A minibinder for the strand edge of a DUF3168 domain

A methionine on an open strand edge marks this site on a DUF3168 domain-containing protein from Bacillales, with hydrophobic helix residues beside it and charged side chains around it.

The target sequence is MRTALFELQKALFQRLSNDAALSSKVGNRIYDAVPENTPFPYLSIGEPTMRVFDTKSSFGENIVLSIHCWSAYQGKKEAFEILNLILESLSGPPLQIGGGFKLQDFRREQMNVIIDIDGKTKHGILELRFYINN

The 79-residue binder starts as QFSFHGGRYSLSFSRYFYYDDRYEEAFYELYREALRLQDRLRRRFGDDYDFELEFRIYRLRGGIVKIVVTITFRRRRRH

A model of the two together, with the target as the first chain:
């Protein structure tokens, strides 16, 4: 029995990395492990939570992922703009995850921008829930 | 750790991995371990239970990943 976890992360990374509007803001700075001294703005893909449902009639997965944006712009505008570009990128053609998995739907669970403890860094958080059929 | 609350059974355990080029293989080993444990529990409790398997993944310092696995199960409602 297989999980879509890695194929989903790969497809997400590829979609965002190939998005021209998003790249105009963050360049190629999309990471799962952020290098030291990475210039702002950049994105990181957060730790997933994966739930697997196994009944007599079906097998399905529910994967929650967060995407994080860090920005030094004075105010929250740049961070919100970047989060909206992520949503626009994902709302275009259906995200194709490989390996024979089928993405049924995704939902926005949370979208927010907070000011980090240094009082200057803006931390955008976009939490997404993916519904996958095997 | 095993518990029972509100008609629901719960079993949890943790594993630690390096986040490196072998991480996907190591995750699949854990995934199969969790599925085997769920199968043993299904055989013990019977076919009238629904199972949910959850993996919570935490990135720690030093390139280490902690994964908390939780198996929950409860009896299906009859009509």
């Amino acid at each position: 029995m297989r999980t879509a976890l890695f194929e989903l992360q790969k497809a997400l990374f590829q979609r965002l990395s190939n998005d021209a509007a998003l790249s105009s803001k963050v360049g190629n700075r999309i990471y799962d492990a952020v290098p030291e001294n990475t210039p702002f703005p950049y994105l990181s893909i957060g730790e997933p939570t994966m739930r697997v449902f196994d009944t007599k009639s079906s097998f399905g997965e529910n994967i929650v992922l967060s995407i994080h944006c860090w920005s030094a712009y004075q105010g929250k505008k740049e961070a919100f703009e970047i989060l909206n570009l992520i949503l626009e990128s994902l709302s275009g053609p259906p995200l194709q995850i490989g390996g024979g998995f089928k993405l049924q739907d995704f939902r926005r669970e949370q979208m927010n921008v907070i000011i980090d403890i240094d009082g200057k860094t803006k931390h955008g958080i976009l939490e997404l829930r993916f519904y996958i059929n095997n | 750790q095993f518990s029972f609350h509100g008609g629901r059974y719960s079993l949890s355990f943790s594993r630690y991995f390096y986040y490196d080029d072998r991480y996907e293989e190591a995750f699949y080993e854990l995934y199969r371990e969790a599925l085997r444990l769920q199968d043993r529990l299904r055989r013990r409790f019977g076919d009238d239970y629904d199972f949910e398997l959850e993996f919570r993944i935490y990135r720690l310092r030093g390139g280490i990943v902690k994964i908390v696995v939780t198996i929950t199960f409860r009896r299906r409602r009859r009509h």

All structures and outcomes here come from computation, and no affinity has been measured.

The binder's third strand pairs with the target backbone at Pro48, Met50 and Val52, while its first helix covers target Met1, Thr3, Leu5, Phe6 and Met50. Each variant is built on, and compared with, the baseline, meaning the best design so far. Substitutions always refer to the binder.

Carrying p.Phe27Ile and p.Phe55Tyr, the binder is predicted to hold the target more weakly than the baseline does. On the helix, Phe27 reaches target Leu5, Phe6 and Met50, whereas isoleucine reaches only Phe6. On the strand, Tyr55 keeps the backbone hydrogen bond and packing with target Met50. Lost hydrophobic cover is a plausible cause, though the new hydroxyl may also cost something.

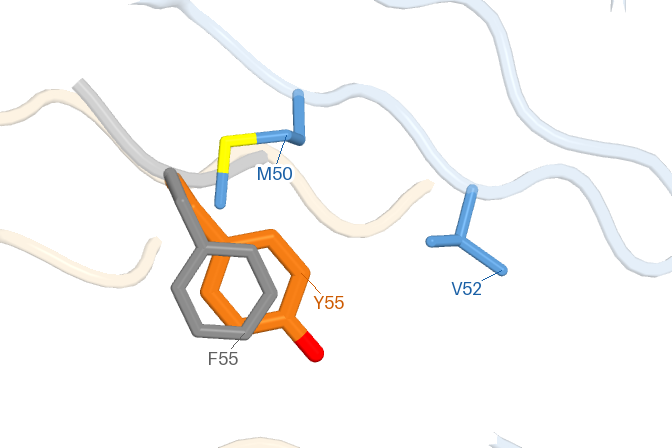
The p.Phe55Tyr substitution beside target Met50 and Val52, with the old side chain gray, the new one orange and target residues blue. Dashes in these pictures mark polar contacts in a single prediction; the text follows the consensus of the predictions, so the two can differ.

The pair p.Tyr28Glu and p.Arg56Gln seems, in the prediction, to help binding. Helix residue 28 keeps its hydrogen bond to the target's Thr3 backbone but trades packing on Thr3 and Phe6 for Arg2, a natural neighbour for an acid. Gln56 only grazes target Pro48 and Thr49, ending the like-charge pairing with Arg51. Either substitution could be responsible, and both enter the baseline.

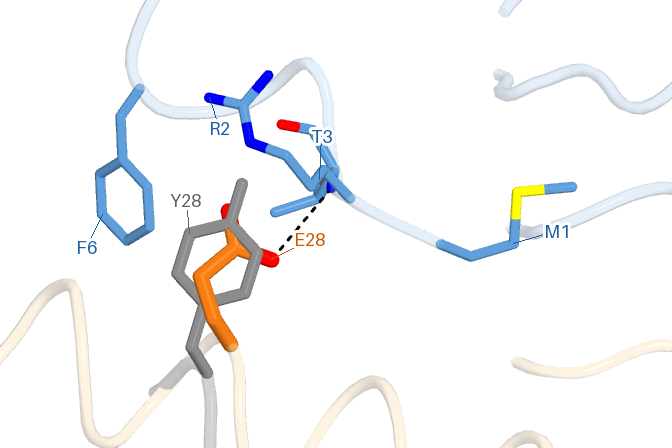
The p.Tyr28Glu substitution with target Met1, Arg2, Thr3 and Phe6.

Together, p.Leu53Phe and p.Phe55Met are expected to weaken the complex. Both strand positions keep their backbone bonds, but Met55 touches only target Met50, where phenylalanine also reached Val52. Binder Tyr31 loses its hydrogen bond to target Glu61, and binder Ile57 its bond to Pro48. A flexible chain may fill this space less well than a ring.

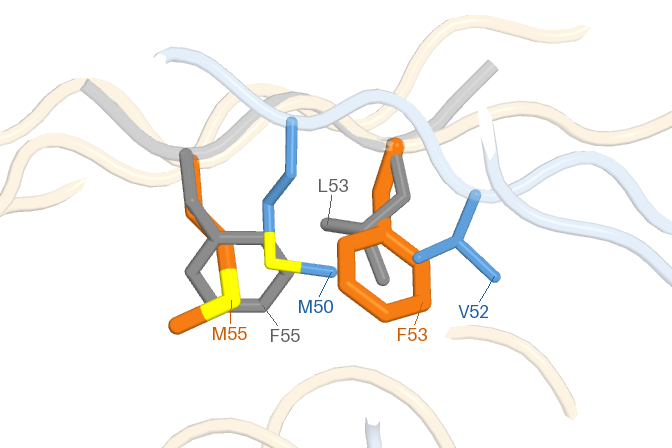
The p.Phe55Met and p.Leu53Phe substitutions with target Met50 and Val52.

With p.Glu52Arg and p.Ile57Phe, the modelled complex forms about as readily as before. Arg52 replaces a salt bridge to target Arg51 with a like-charge approach. Phe57 loses the backbone bond to target Pro48 but extends its packing to Leu5 and Met50. Gains and losses may cancel, and the baseline stands.

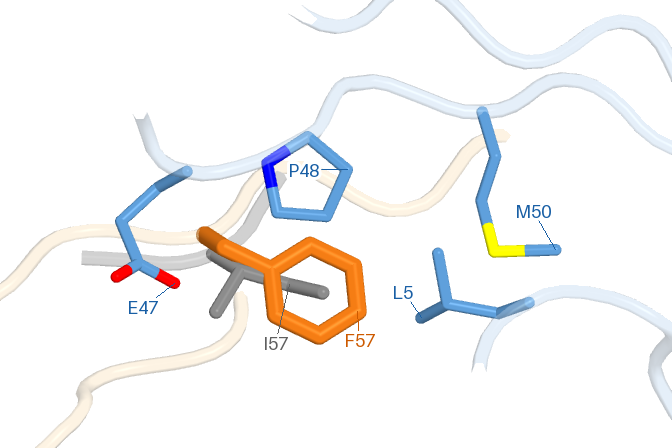
The p.Ile57Phe substitution with target Leu5, Glu47, Pro48 and Met50.

Judged against the baseline, p.Arg42Tyr with p.Glu54Pro greatly diminishes predicted binding. Helix residue 42 gives up its salt bridge to target Asp54 and merely brushes Lys56. Pro54 loses the salt bridge to target Arg51 and the contact with Thr49. Proline also suits strands poorly, which may explain why binder Ile57 loses its backbone bond to target Pro48.

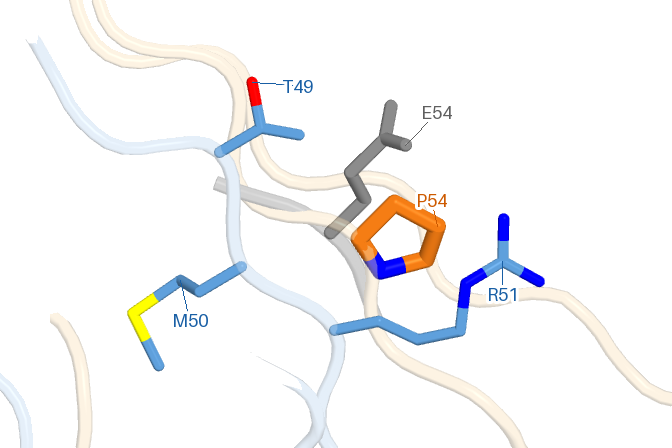
The p.Glu54Pro substitution with target Thr49, Met50 and Arg51.

Carrying p.Phe27Ala and p.Gln56Asn, the binder makes a far weaker predicted interaction. Asn56 gains a hydrogen bond to target Thr49, but Ala27 retains only Phe6 from a patch that included Thr3, Leu5 and Met50. As with isoleucine, shrinking this ring probably leaves the hydrophobic surface poorly covered.

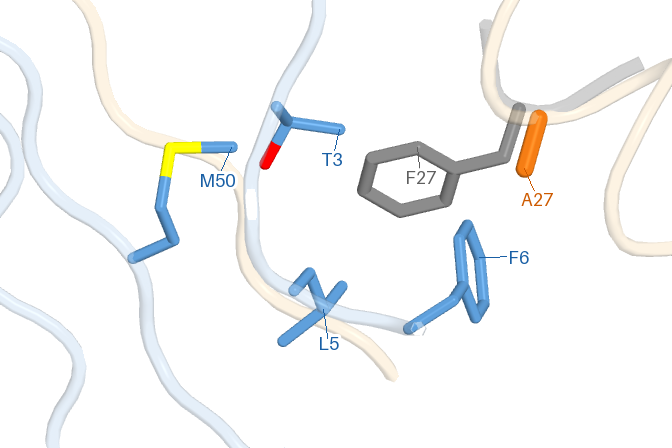
The p.Phe27Ala substitution with target Thr3, Leu5, Phe6 and Met50.

The combination of p.Tyr23Glu and p.Leu53Tyr appears to hurt modelled binding severely. In the baseline, helix residue Tyr23 rests on target Phe6, and Leu53 pairs with and packs against target Val52. The variant has no reliable bound arrangement, so contacts cannot explain it, although both substitutions bring more polar groups to hydrophobic neighbours.

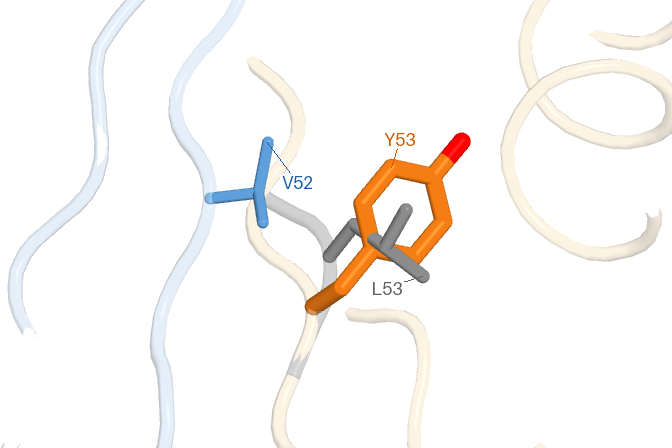
The p.Leu53Tyr substitution with target Val52.

Introducing p.Leu35Phe and p.Leu53Ile is expected to loosen the complex. On the helix, Phe35 keeps target Met1 and Phe59 and adds Val52. Ile53 keeps its backbone bond to that valine but stops packing on it. Leucine's shape may fit position 53 better, or the new ring may crowd it.

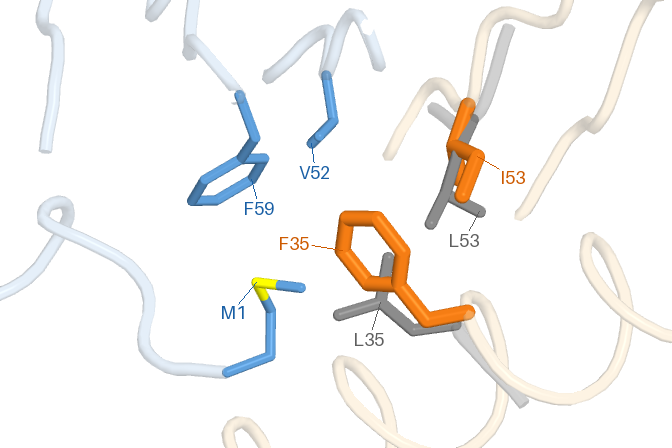
The p.Leu35Phe and p.Leu53Ile substitutions with target Met1, Val52 and Phe59.

If the binder takes p.Glu28Arg and p.Glu52His, the complex is predicted to form less readily. Arg28 keeps the bond to the target's Thr3 backbone and gains a salt bridge to Glu7, but leaves Arg2. His52 abandons target Arg51 for Phe53. Acids may suit these arginine neighbours better, though the earlier Arg52 variant suggests that the bridge to Arg51 is dispensable.

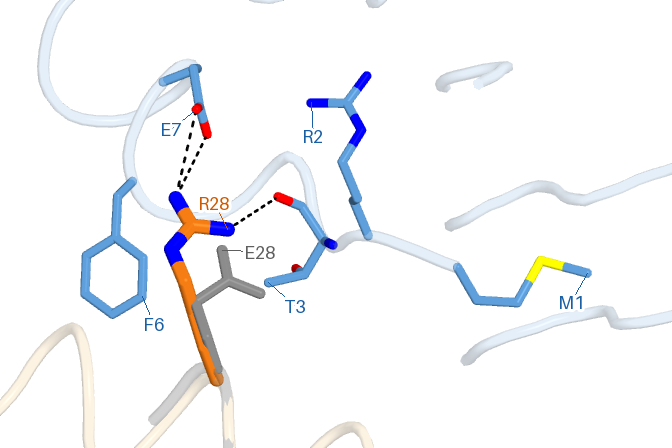
The p.Glu28Arg substitution with target Met1, Arg2, Thr3, Phe6 and Glu7.

Against the baseline, p.Leu35Val with p.Phe55Met sharply reduces computed binding. Val35 loses target Phe59 and scarcely reaches Met1. Met55 again misses target Val52, and binder Leu53 stops packing there too. Trimming both side chains probably leaves this end of the interface underfilled.

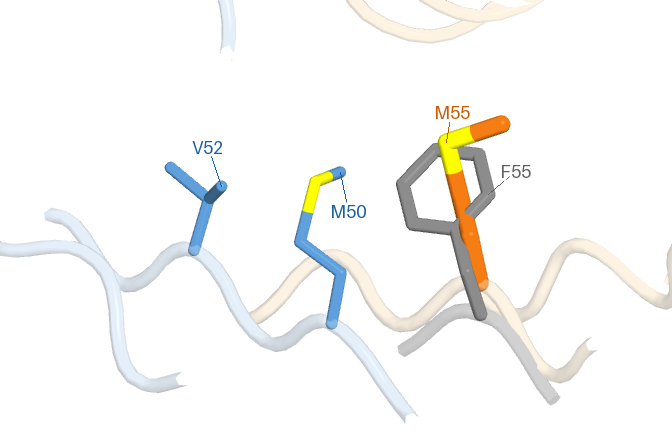
The p.Phe55Met substitution with target Met50 and Val52.

With p.Tyr19Asp and p.Phe55Ser, the predicted interaction is much weaker. No dependable placement emerges, so any explanation rests on the old contacts. Loop residue Tyr19 hydrogen-bonds to target Asp32, which could repel an aspartate, and serine is too small to replace a ring lying across target Met50 and Val52.

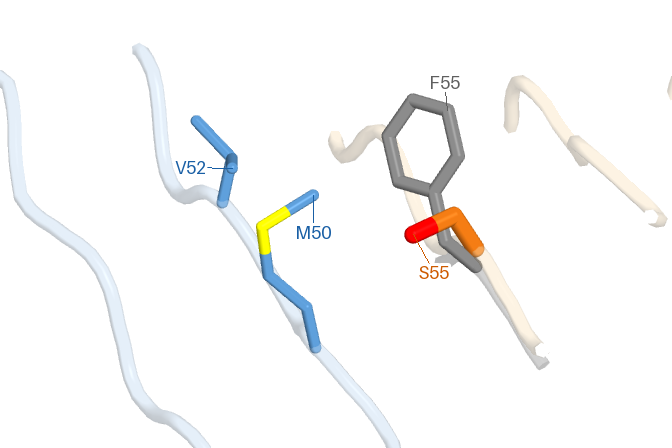
The p.Phe55Ser substitution with target Met50 and Val52.

Combining p.Tyr19Lys and p.Ile57Leu looks helpful to binding in the model. Lys19 replaces the hydrogen bond to target Asp32 with salt bridges to Asp32 and Glu47, and binder Arg59 also bridges to Glu47. Leu57 preserves the packing and backbone bond at target Pro48. Charge complementarity is the likelier explanation, though not isolated, and both substitutions join the baseline.

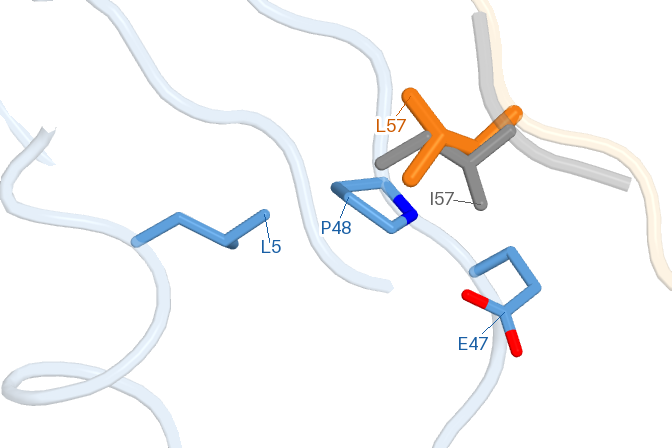
The p.Ile57Leu substitution with target Leu5, Glu47 and Pro48.

The substitutions p.Leu35His and p.Asp50Glu are expected to leave the complex essentially unchanged. His35 keeps target Met1 and exchanges Phe59 for Val52, while binder residue 50 makes no lasting contact in either form. Histidine may be bulky enough to stand in for leucine. Neither is kept.

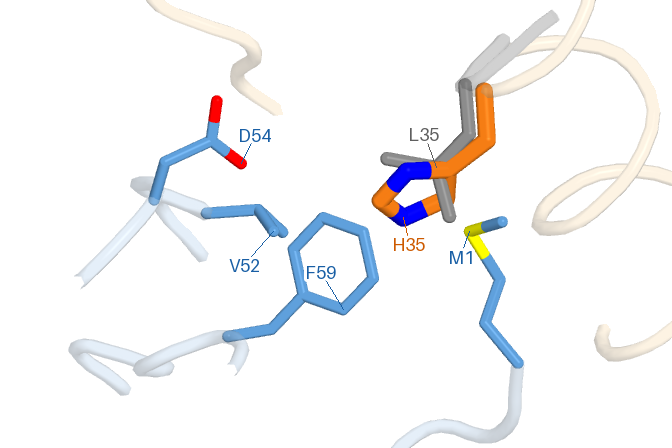
The p.Leu35His substitution with target Met1, Val52, Asp54 and Phe59.

When p.Leu35His comes with p.Gln56Lys, the complex is predicted to form about as readily as the baseline's. Here His35 touches only target Met1. Lys56 packs on target Thr49 without the original arginine's close approach to Arg51, so a positive charge seems tolerable there. The baseline is retained.

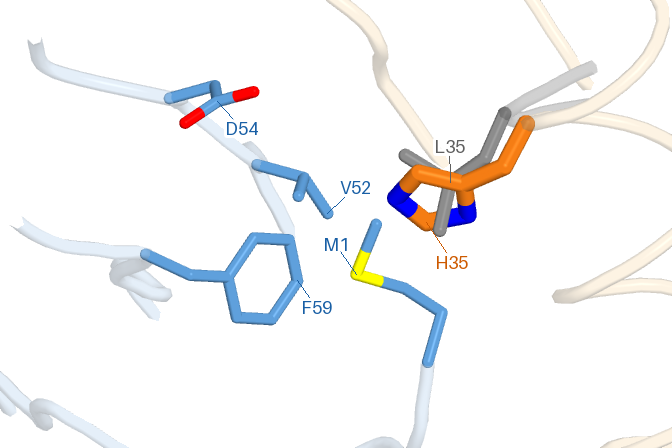
The p.Leu35His substitution with target Met1, Val52, Asp54 and Phe59.

Relative to the baseline, p.Phe55Leu with p.Gln56Val greatly lowers predicted binding. Val56 packs on target Thr49, while Leu55 holds Met50 but loses Val52. Binder Tyr31 also loses target Phe59 and its hydrogen bond to Glu61. This echoes the methionine variants, suggesting that the ring at 55 helps seat the neighbouring helix.

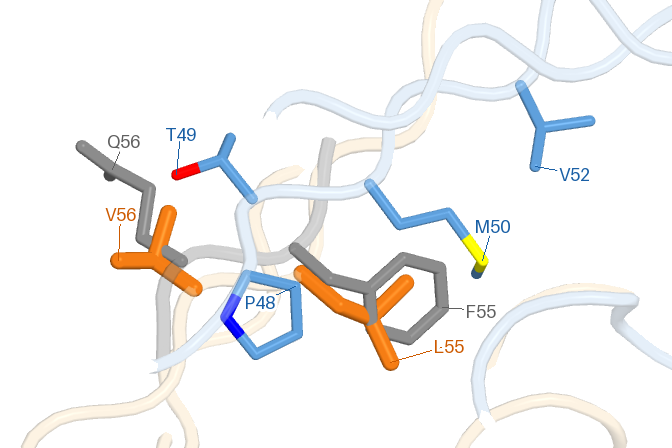
The p.Phe55Leu and p.Gln56Val substitutions with target Pro48, Thr49, Met50 and Val52.

Carrying p.Leu57Ile and p.Val68Thr, the binder roughly matches the baseline in predicted binding. Ile57 keeps both interactions with target Pro48 and also touches Glu47. Residue 68, on the fourth strand, has no persistent target contact either way. Neither is kept, but the apparent equivalence of leucine and isoleucine points to Lys19 for the earlier gain.

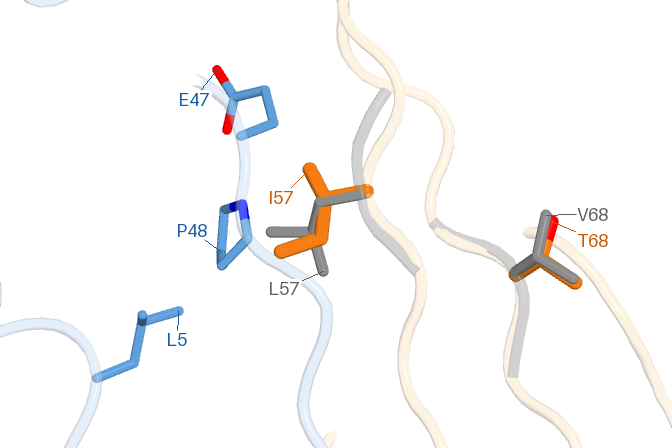
The p.Leu57Ile and p.Val68Thr substitutions with target Leu5, Glu47 and Pro48.

The pairing of p.Glu54Leu and p.Leu57Tyr seems to hurt computed binding badly. Leu54 still touches target Arg51 but loses the salt bridge and Thr49. Tyr57 gains target Leu5 and Glu47 but loses the backbone bond to Pro48. Since the Phe57 variant lost that bond without a net penalty, the missing acid or the added hydroxyl is more suspect.

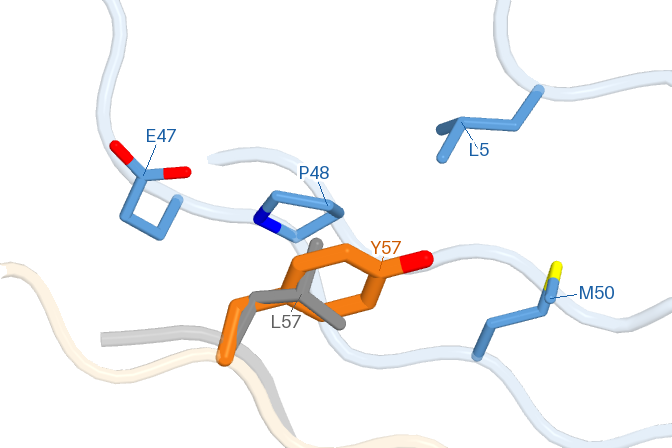
The p.Leu57Tyr substitution with target Leu5, Glu47, Pro48 and Met50.

The best design carries p.Tyr19Lys, p.Tyr28Glu, p.Arg56Gln and p.Ile57Leu, and is predicted to bind better than the start, with a confidently modelled interface.

Its sequence is QFSFHGGRYSLSFSRYFYKDDRYEEAFEELYREALRLQDRLRRRFGDDYDFELEFQLYRLRGGIVKIVVTITFRRRRRH

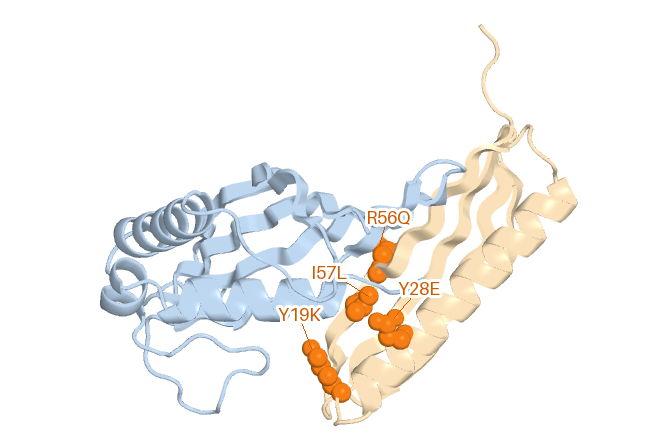
The final complex, with the target pale blue, the binder pale orange and side chains that differ from the start as orange spheres.

For this target, the predictions favor a strand paired along target Pro48, Met50 and Val52, with leucine at binder position 53, phenylalanine at 55 and leucine or isoleucine at 57. On the binder helix, they favor phenylalanine at 27 over the target's Leu5, Phe6 and Met50, flanked by Tyr23 and Tyr31, with leucine or histidine at 35 against target Met1.

Around that core, the favored charges are binder Lys19 and Arg59 facing target Asp32 and Glu47, binder Glu54 facing target Arg51, and binder Arg42 facing target Asp54. Glutamate at 28 and glutamine or lysine at 56 also fit. Because substitutions came in pairs, individual preferences remain inferences, but the predictions argue against shrinking 27 or 55, valine at 35, proline in the pairing strand, an acid at 19 and losing the acid at 54.